Client: The target is a VapC family toxin from a type II toxin-antitoxin system of Pseudomonadota: MHVDASALTAMLLREPERDEFIDRLTLPGNKTTSAVSVLETIMAVRRALGAGTDALEAVRSILDKAQIEIAPIDESLIDGLADTHLRYGKGSGSPARLNLGDCFSYALAKRAQVPLLYKGDDFSHTDLA

The starting antibody Fv is: VH: QVQLVQSGAEVKKPGSSVKVSCKASGGTFSNYVYSWVRQAPGQGLEWMGGILPIFGLTNYAQKFQGRVTITADESTSTAYMELSSLRSEDTAVYYCARDGASDSSSFDMLVWGQGTMVTVSS VL: QSVLTQPPSVSGAPGQRVTISCTGGNSNIRGSNDVHWYQQLPGAAPKLLIYGNDIRPSGVPDRFSGSQSGTSASLAITGLQADDEADYYCQSVKNFLNPGFFGGGTQLTVL

Modelled complex:
């Protein structure tokens, strides 16, 4: 499965979905996220807890404990990113209104042909819902 | 039934550091928040910071930022608080507390340690 | 400093009802913040008495109750007993790992 920043954030900040997401990450199979999602998670944790938190170390701990690998962002993703933005991006007319980071998570999950682990409404308006 | 047992009382000189331990027994350790709260003689409760050990996520009260370090050792089920550059006004009882988060998002302090008296005097 | 205000002391006779107030601004009490209450008996560690504004942990008698309204929260104790003589602290919690501020505490004397 591919893990979006919204799921990583929910686990770190102990949002209501935390235990469900931890359980899903214990299931067998390859798990990936992206450097974009890692940065989005760091930013979200710092926004919630302030500069006194060690958000990077906490994200690295999740990646290590759950054996989540970083999926590469390379030229093979360009067509998928462009199509994602056209179909679901802000200004597309879709209720998904995917932001920049969401488009990467969506495109990476589609390239790998795996489910997306996420929280919130954005991806629920896509075929990865 | 979870219990928190803290290290013994300490007498320290100004400018030194203290490290207090908090060992959890009778339950799981890593997926709970462990907070440190101090109480100076005759005064109220003051939150210092906390840790979620499973991910090593910490946060500190602004007053203590730069002087406090909170850590955890999952292999021994022990949380630690280290306070540096001690002053006489740091004389207090230091408590650790664990929340009840397995079924709650309220971020309470359900289980408390017995407290550790730290006296800072010359 | 604490941004939560509690009366420094309250008193009551055995069997009476007492209330302890905890007052803050909109950002400290109103909104999505939860209010917790702690009892501290002389010489003891604090004990969670009420969480989530009005929920009692297992083992806390139903004569202890909490409420929240507007910018204020209240702890009520009915059937006052000598063993209730203690300090009581409110706490407003904003989020994970930042539980906000404790009130200054209220000393309850049982006459």
């Amino acid at each position: 499965m591919h893990v979006d920043a919204s799921a990583l954030t929910a686990m770190l900040l102990r949002e209501p979905e935390r235990d469900e997401f931890i359980d899903r990450l214990t299931l067998p199979g390859n798990k990936t996220t992206s450097a974009v999602s890692v940065l989005e998670t760091i930013m979200a944790v710092r926004r919630a807890l302030g500069a006194g938190t060690d958000a990077l170390e906490a994200v690295r701990s999740i990646l290590d404990k759950a054996q989540i690998e970083i999926a590469p962002i390379d030229e093979s993703l360009i067509d998928g990113l462009a199509d994602t933005h056209l179909r679901y991006g802000k200004g597309s007319g879709s209720p998904a209104r995917l932001n920049l980071g969401d488009c990467f998570s969506y495109a990476l999950a589609k390239r790998a042909q795996v489910p997306l682990l996420y929280k919130g409404d954005d991806f629920s308006h896509t075929d990865l819902a | 039934q979870v219990q928190l047992v803290q290290s013994g009382a300490e007498v320290k000189k100004p400018g030194s550091s203290v490290k207090v331990s908090c060992k959890a027994s009778g339950g799981t350790f890593s997926n709970y928040v462990y907070s440190w709260v101090r109480q100076a003689p005759g005064q109220g409760l003051e939150w210092m910071g906390g840790i979620l050990p499973i991910f090593g996520l910490t946060n500190y009260a602004q007053k203590f930022q730069g002087r406090v370090t909170i850590t955890a050792d999952e292999s021994t089920s022990t949380a630690y608080m280290e306070l540096s550059s001690l002053r006489s006004e740091d004389t207090a009882v230091y408590y650790c507390a664990r929340d009840g988060a397995s079924d709650s998002s309220s971020f309470d302090m359900l289980v408390w340690g017995q407290g550790t008296m730290v006296t800072v005097s010359s | 400093q604490s941004v939560l205000t509690q009366p420094p002391s309250v008193s009551g006779a055995p069997g009476q009802r007492v209330t302890i107030s905890c007052t803050g601004g909109n950002s400290n009490i109103r909104g999505s913040n939860d209010v917790h209450w702690y009892q501290q008996l002389p010489g003891a560690a604090p004990k969670l008495l009420i969480y989530g504004n009005d929920i009692r942990p297992s083992g806390v008698p139903d004569r202890f109750s909490g409420s929240q309204s507007g910018t204020s929260a209240s702890l009520a104790i009915t059937g006052l007993q000598a063993d209730d003589e203690a300090d009581y602290y409110c706490q407003s919690v904003k989020n994970f790992l930042n539980p906000g501020f404790f009130g200054g505490g209220t000393q309850l004397t049982v006459l």

All structures and outcomes here are computed predictions, with no measurements behind them.

The first step, numbering each chain sequentially, changes H:leucine 57 to lysine in the heavy chain, and L:phenylalanine 96 to lysine and L:proline 99 to leucine in the light. Is binding diminished?

Consultant: These CDR-H2 and CDR-L3 residues have no assignable contacts, since the starting design cannot be placed reliably on the target. Predicted binding is diminished. The variant's placement is also uncertain, and the start remains our reference, the best design so far.

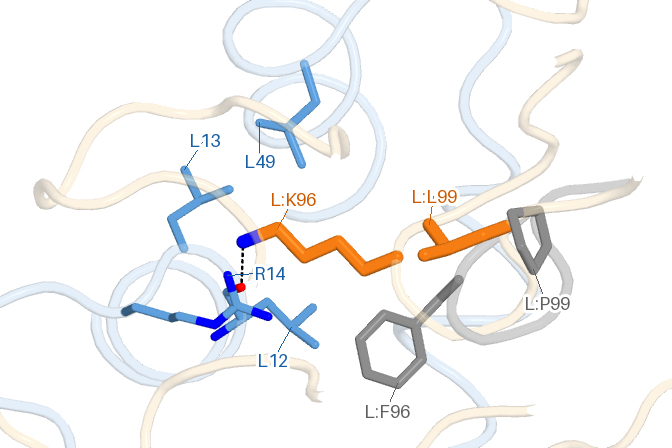
L:phenylalanine 96 to lysine and L:proline 99 to leucine near target Leu13, Arg14 and Leu49, with the old binder overlaid on the new pose (old side chains gray, new orange, target blue). Each close-up shows one of several predicted models, with close polar atoms joined by dashes; the text goes by what most predictions agree on, which may be fewer bonds.

Client: How would H:valine 33 to alanine in CDR-H1, with H:leucine 57 to isoleucine and L:phenylalanine 96 to lysine, change the interaction?

Consultant: It is expected to weaken it. Both steps share L:Lys96, but neither isolates it, so it cannot take the blame.

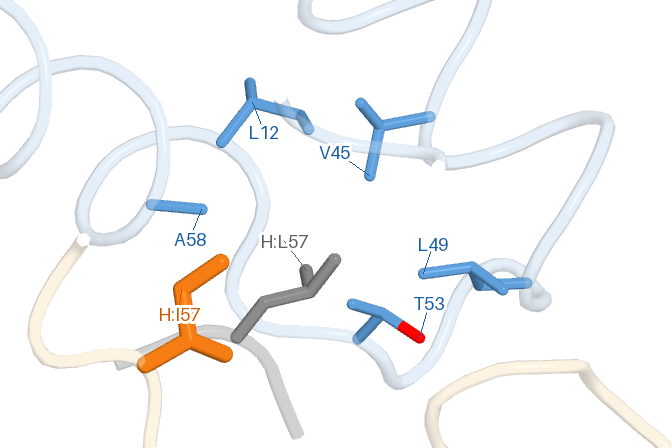
H:leucine 57 to isoleucine, with target Leu12, Val45, Leu49, Thr53 and Ala58.

Client: Does H:aspartate 99 to asparagine, in CDR-H3, leave binding increased, decreased or unchanged?

Consultant: Decreased, in the prediction. Asparagine keeps the size but drops the negative charge, so the charge may matter, though there is no dependable pose to check.

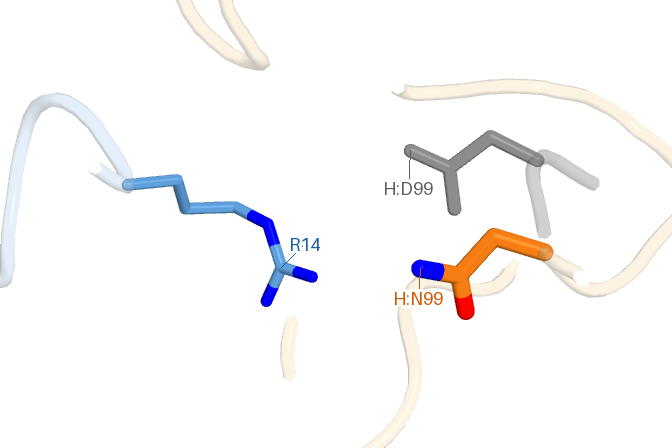
H:aspartate 99 to asparagine, with target Arg14.

Client: Do H:proline 53 to aspartate and H:isoleucine 54 to glutamate in CDR-H2, plus H:phenylalanine 107 to glutamine in CDR-H3, make a stronger binder?

Consultant: No, it is modelled as weaker. Trading nonpolar side chains for charged or polar ones could cost packing or alter loop shape, but no reliable contacts support either explanation.

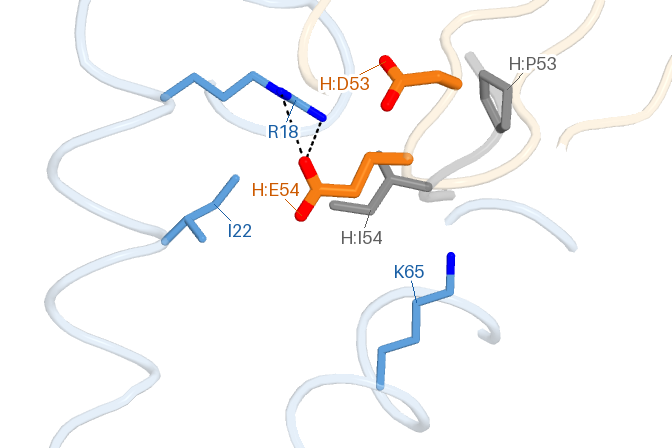
H:proline 53 to aspartate and H:isoleucine 54 to glutamate, with target Arg18, Ile22 and Lys65.

Client: Is binding diminished by H:phenylalanine 55 to leucine, in CDR-H2?

Consultant: Yes, predicted binding falls. Leucine is still hydrophobic, which hints that the ring's size or shape matters, although the pose remains unresolved.

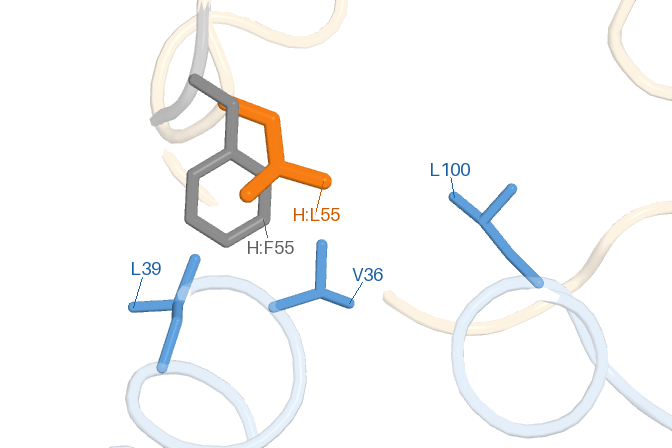
H:phenylalanine 55 to leucine near target Val36, Leu39 and Leu100, with the old binder overlaid on the new pose.

Client: How would H:aspartate 99 to glycine change the interaction?

Consultant: It is predicted to weaken it, again without a trustworthy pose. Glycine and asparagine differ greatly, yet both remove the carboxylate, a plausible common cause.

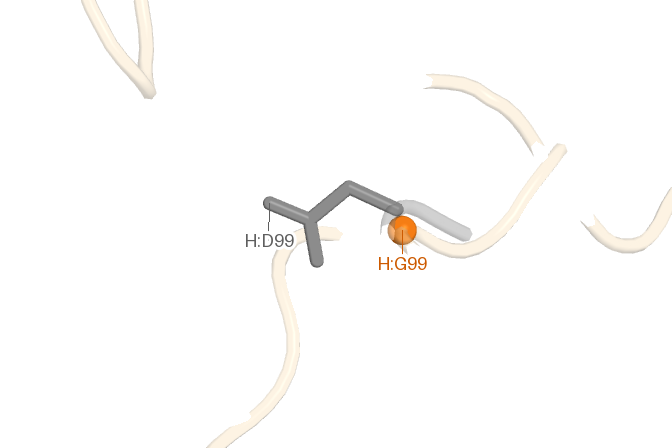
H:aspartate 99 to glycine, with no target residue near enough to draw.

Client: How would you classify the effect of L:phenylalanine 96 to valine?

Consultant: Computed binding is increased, and the antibody now has a credible pose. L:Val96 rests against the target's Leu13 and Arg14, where a compact hydrophobic side chain may fit more easily than a ring. This becomes the reference.

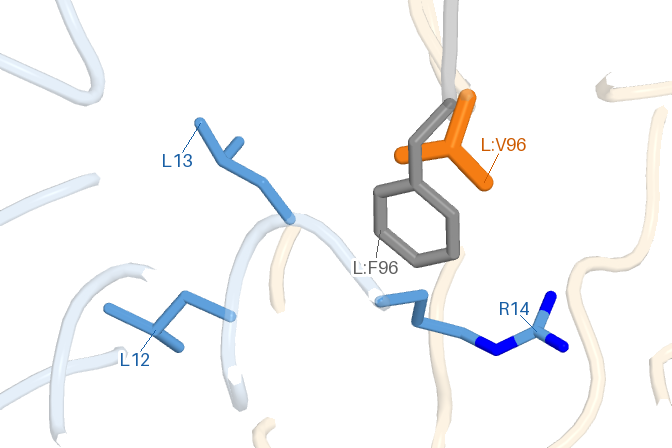
L:phenylalanine 96 to valine, with target Leu12, Leu13 and Arg14.

Client: Is a variant with H:leucine 52 to arginine, H:serine 102 to phenylalanine and H:serine 104 to threonine stronger than that reference?

Consultant: H:Leu52 in CDR-H2 lies against the target's Arg14. In CDR-H3, H:Ser104 grazes that arginine, and H:Ser102 makes a backbone hydrogen bond to target Arg18. The variant is predicted to be far weaker, with no reliable placement. An arginine beside target Arg14 could be repelled, though the added bulk in CDR-H3 may also contribute.

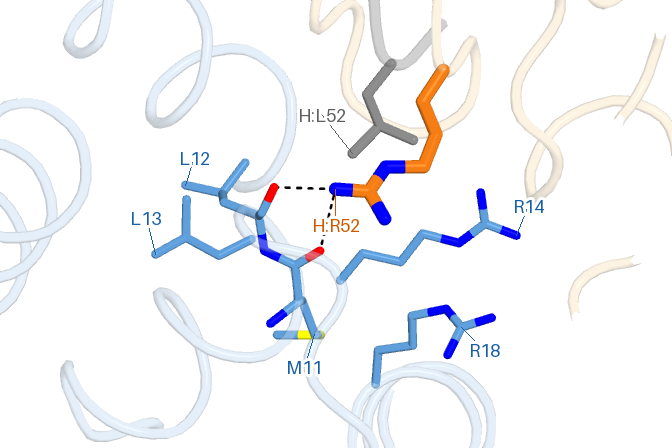
H:leucine 52 to arginine, with target Met11, Leu12, Leu13, Arg14 and Arg18.

Client: Is binding diminished with H:asparagine 31 to aspartate, H:isoleucine 54 to tryptophan and L:leucine 97 to valine?

Consultant: H:Asn31 in CDR-H1 hydrogen-bonds to target Asp19, H:Ile54 has a backbone hydrogen bond to target Lys65, and L:Leu97 in CDR-L3 meets target Leu49. Modelled binding is greatly diminished, and the pose becomes uncertain. Facing aspartates may repel, tryptophan may crowd the site, and valine may fall short; the step cannot separate these.

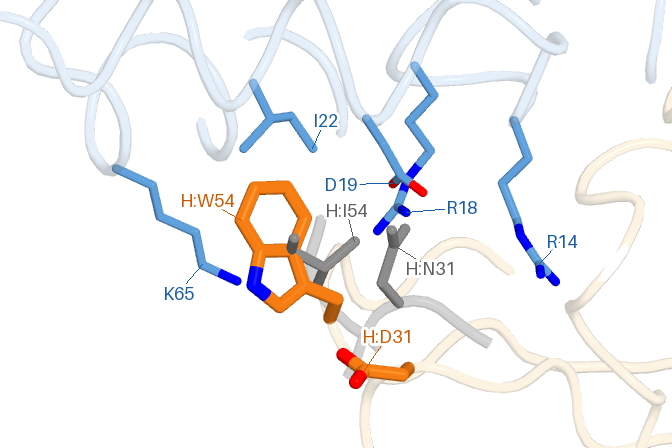
H:isoleucine 54 to tryptophan and H:asparagine 31 to aspartate, with target Arg18, Asp19, Ile22 and Lys65.

Client: How would H:isoleucine 54 to methionine, H:glycine 56 to arginine and H:serine 106 to alanine change the interaction?

Consultant: H:Ile54 has its backbone bond to target Lys65, H:Gly56 only brushes target Asp54, and H:Ser106 in CDR-H3 has no consistent partner. The mutations are predicted to strengthen binding greatly, and all three enter the reference.

H:Met54 keeps the backbone bond and reaches target Ile22, H:Arg56 forms a salt bridge with target Glu57, and H:Ala106 stays unengaged. H:Phe55 gains packing against target Ser61 and Lys65, plus a backbone bond to that serine. A better fit of CDR-H2 along this helix plausibly outweighs the contacts lost: H:Leu57 with target Leu12, H:Ser102 with target Arg18, and L:Val96 with target Arg14. No single mutation can take the credit.

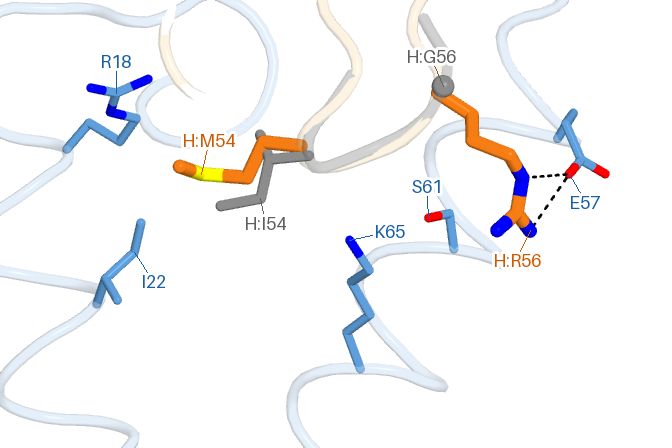
H:isoleucine 54 to methionine and H:glycine 56 to arginine, with target Ile22, Glu57, Ser61 and Lys65.

Client: Is binding increased, decreased or unchanged by L:asparagine 98 to arginine?

Consultant: L:Asn98 in CDR-L3 lightly contacts target Ala48 and Leu49. Predicted binding is decreased. Arginine only skims the same nonpolar pair, which offers its charge no partner. H:Asn31 also loses a backbone bond to target Arg14, and H:Phe55 its packing against target Ser61 and Lys65, suggesting a wider shift.

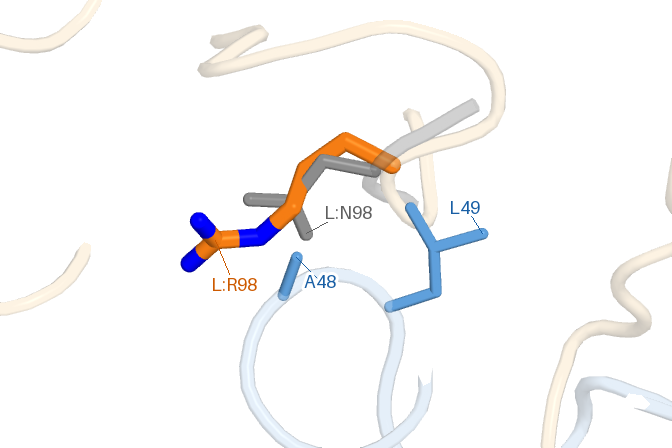
L:asparagine 98 to arginine, with target Ala48 and Leu49.

Client: Does H:tyrosine 32 to aspartate give a stronger binder than the reference?

Consultant: H:Tyr32 in CDR-H1 has only marginal contact with target Arg14. The variant is computed to be far weaker. Despite its opposite charge, aspartate makes no lasting contact with that arginine, and H:Phe55 loses its hold on target Ser61 and Lys65. The tyrosine may support the surrounding loops.

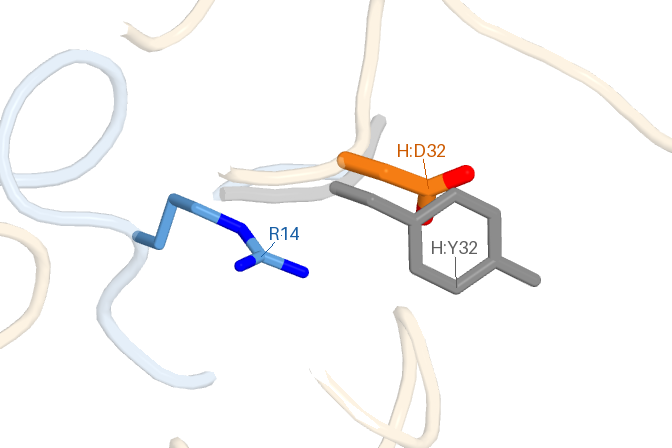
H:tyrosine 32 to aspartate, with target Arg14.

Client: Does L:leucine 97 to phenylalanine diminish binding?

Consultant: L:Leu97 sits against target Leu49, and yes, the swap lowers predicted binding. Phenylalanine keeps that contact, and H:Ala101 gains a backbone bond to target Arg14, but H:Phe55 stops packing against target Ser61 and Lys65. The extra bulk may nudge the antibody away from that helix.

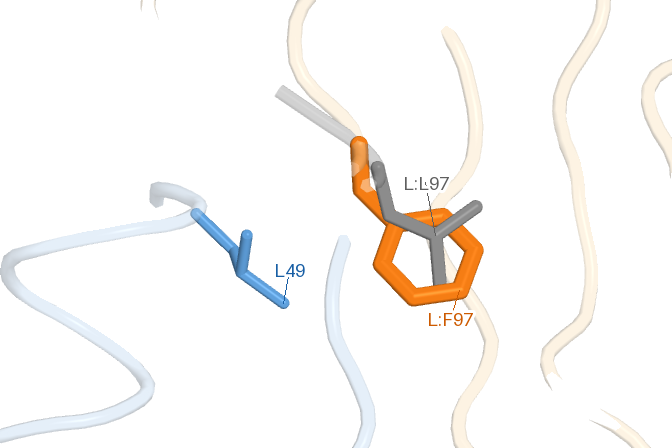
L:leucine 97 to phenylalanine, with target Leu49.

Client: What would H:phenylalanine 55 to valine, H:arginine 56 to glutamine and H:leucine 57 to valine do to the interaction?

Consultant: H:Phe55 nestles among the target's Met11, Leu12, Ile22, Ser61, Ile62 and Lys65. H:Arg56 pairs with target Glu57, and H:Leu57 covers target Leu49 and Ala58. The mutations are expected to weaken binding severely, leaving no dependable pose. Shrinking both hydrophobic side chains while removing the charge probably strips away much of this loop's grip.

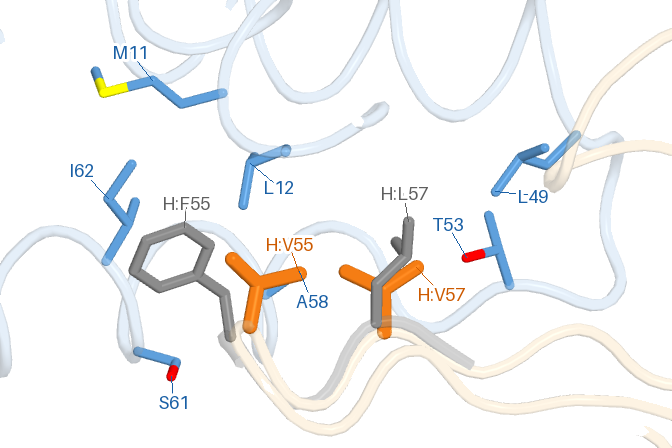
H:phenylalanine 55 to valine and H:leucine 57 to valine, overlaid on the earlier design's pose, with target Met11, Leu12, Leu49, Ala58 and Ile62.

Client: How would you classify H:serine 105 to arginine?

Consultant: H:Ser105 in CDR-H3 has no stable contact with the target. Predicted binding is increased, so this becomes the reference. H:Arg105 hydrogen-bonds to the backbone of target Leu13 and Arg14, where a helix gives way to a loop. Its long side chain probably reaches carbonyl oxygens that serine cannot.

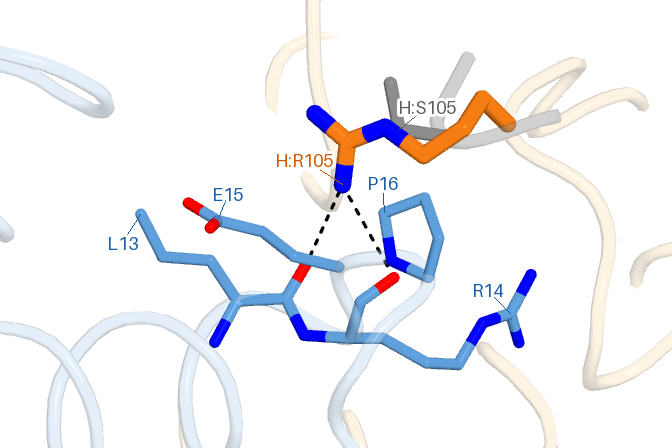
H:serine 105 to arginine, with target Leu13, Arg14, Glu15 and Pro16.

Client: Is the H:serine 102 to alanine variant stronger than the reference?

Consultant: H:Ser102 now makes backbone hydrogen bonds to target Arg14 and Arg18. The variant is modelled as weaker. Alanine preserves those bonds, and H:Arg56 adds contact with target Ser61, so the contacts do not explain the decline.

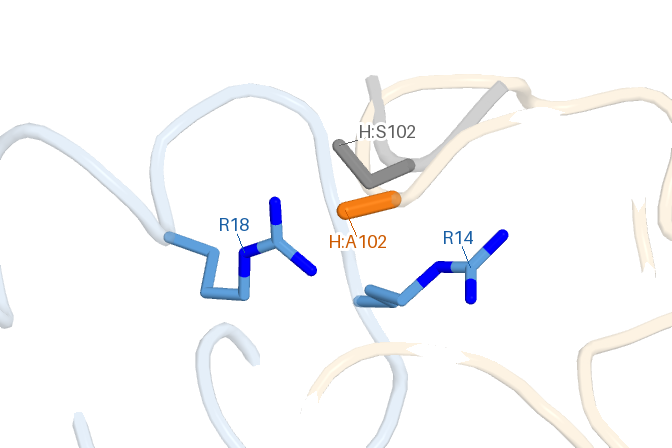
H:serine 102 to alanine, with target Arg14 and Arg18.

Client: Is binding diminished by H:valine 33 to alanine on its own?

Consultant: H:Val33 just grazes target Arg14. Predicted binding is about the same, and the reference stays. Alanine makes similarly faint contact, while H:Asn59 gains packing against target Leu49. Valine's extra carbons seem to contribute little.

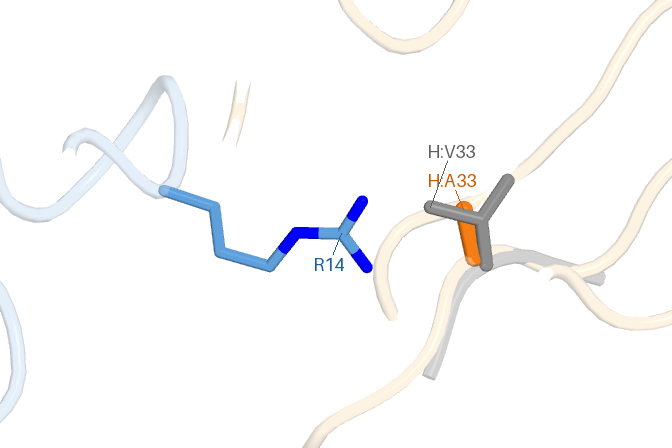
H:valine 33 to alanine, with target Arg14.

Client: Which design is best overall?

Consultant: The one carrying L:Val96, H:Met54, H:Arg56, H:Arg105 and H:Ala106. It has a confidently modelled interface and is predicted to bind far better than the start: VH: QVQLVQSGAEVKKPGSSVKVSCKASGGTFSNYVYSWVRQAPGQGLEWMGGILPMFRLTNYAQKFQGRVTITADESTSTAYMELSSLRSEDTAVYYCARDGASDSRAFDMLVWGQGTMVTVSS VL: QSVLTQPPSVSGAPGQRVTISCTGGNSNIRGSNDVHWYQQLPGAAPKLLIYGNDIRPSGVPDRFSGSQSGTSASLAITGLQADDEADYYCQSVKNVLNPGFFGGGTQLTVL

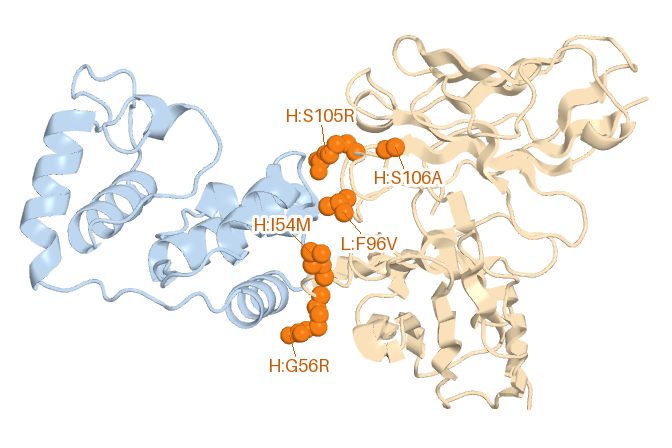
The whole final complex, with the target pale blue, the binder pale orange and side chains that differ from the start as orange spheres.

Client: What does this target want from a binder?

Consultant: The predictions favor hydrophobic CDR-H2 residues against the target's helices, with aromatic H:Phe55 central and H:Leu57 alongside. Complementary charges flank them: H:Arg56 pairs with target Glu57, and framework H:Glu74 with target Lys65. H:Met54, H:Thr58 and H:Asn59 add hydrogen bonds involving backbone atoms.

They also favor surrounding the target's Arg14, with an acid at H:Asp99, nonpolar packing from H:Leu52 and H:Phe107, and backbone bonds from H:Asn31, H:Ala101, H:Ser102 and H:Ser104. That salt bridge may explain why both replacements of H:Asp99 fare worse. A long hydrogen-bond donor, H:Arg105, suits the target backbone nearby. In the light chain, the preference is for modest side chains: L:Val96 against target Leu13, then L:Leu97 and L:Asn98, the last bonding to the backbone of target Ala48.

The predictions argue against shrinking H:Phe55, neutralizing H:Asp99, enlarging L:Leu97 or L:Asn98 and, less certainly, putting a positive charge in place of H:Leu52. They also favor keeping H:Tyr32 and H:Ser102, whose side chains appear to matter more than their direct contacts suggest.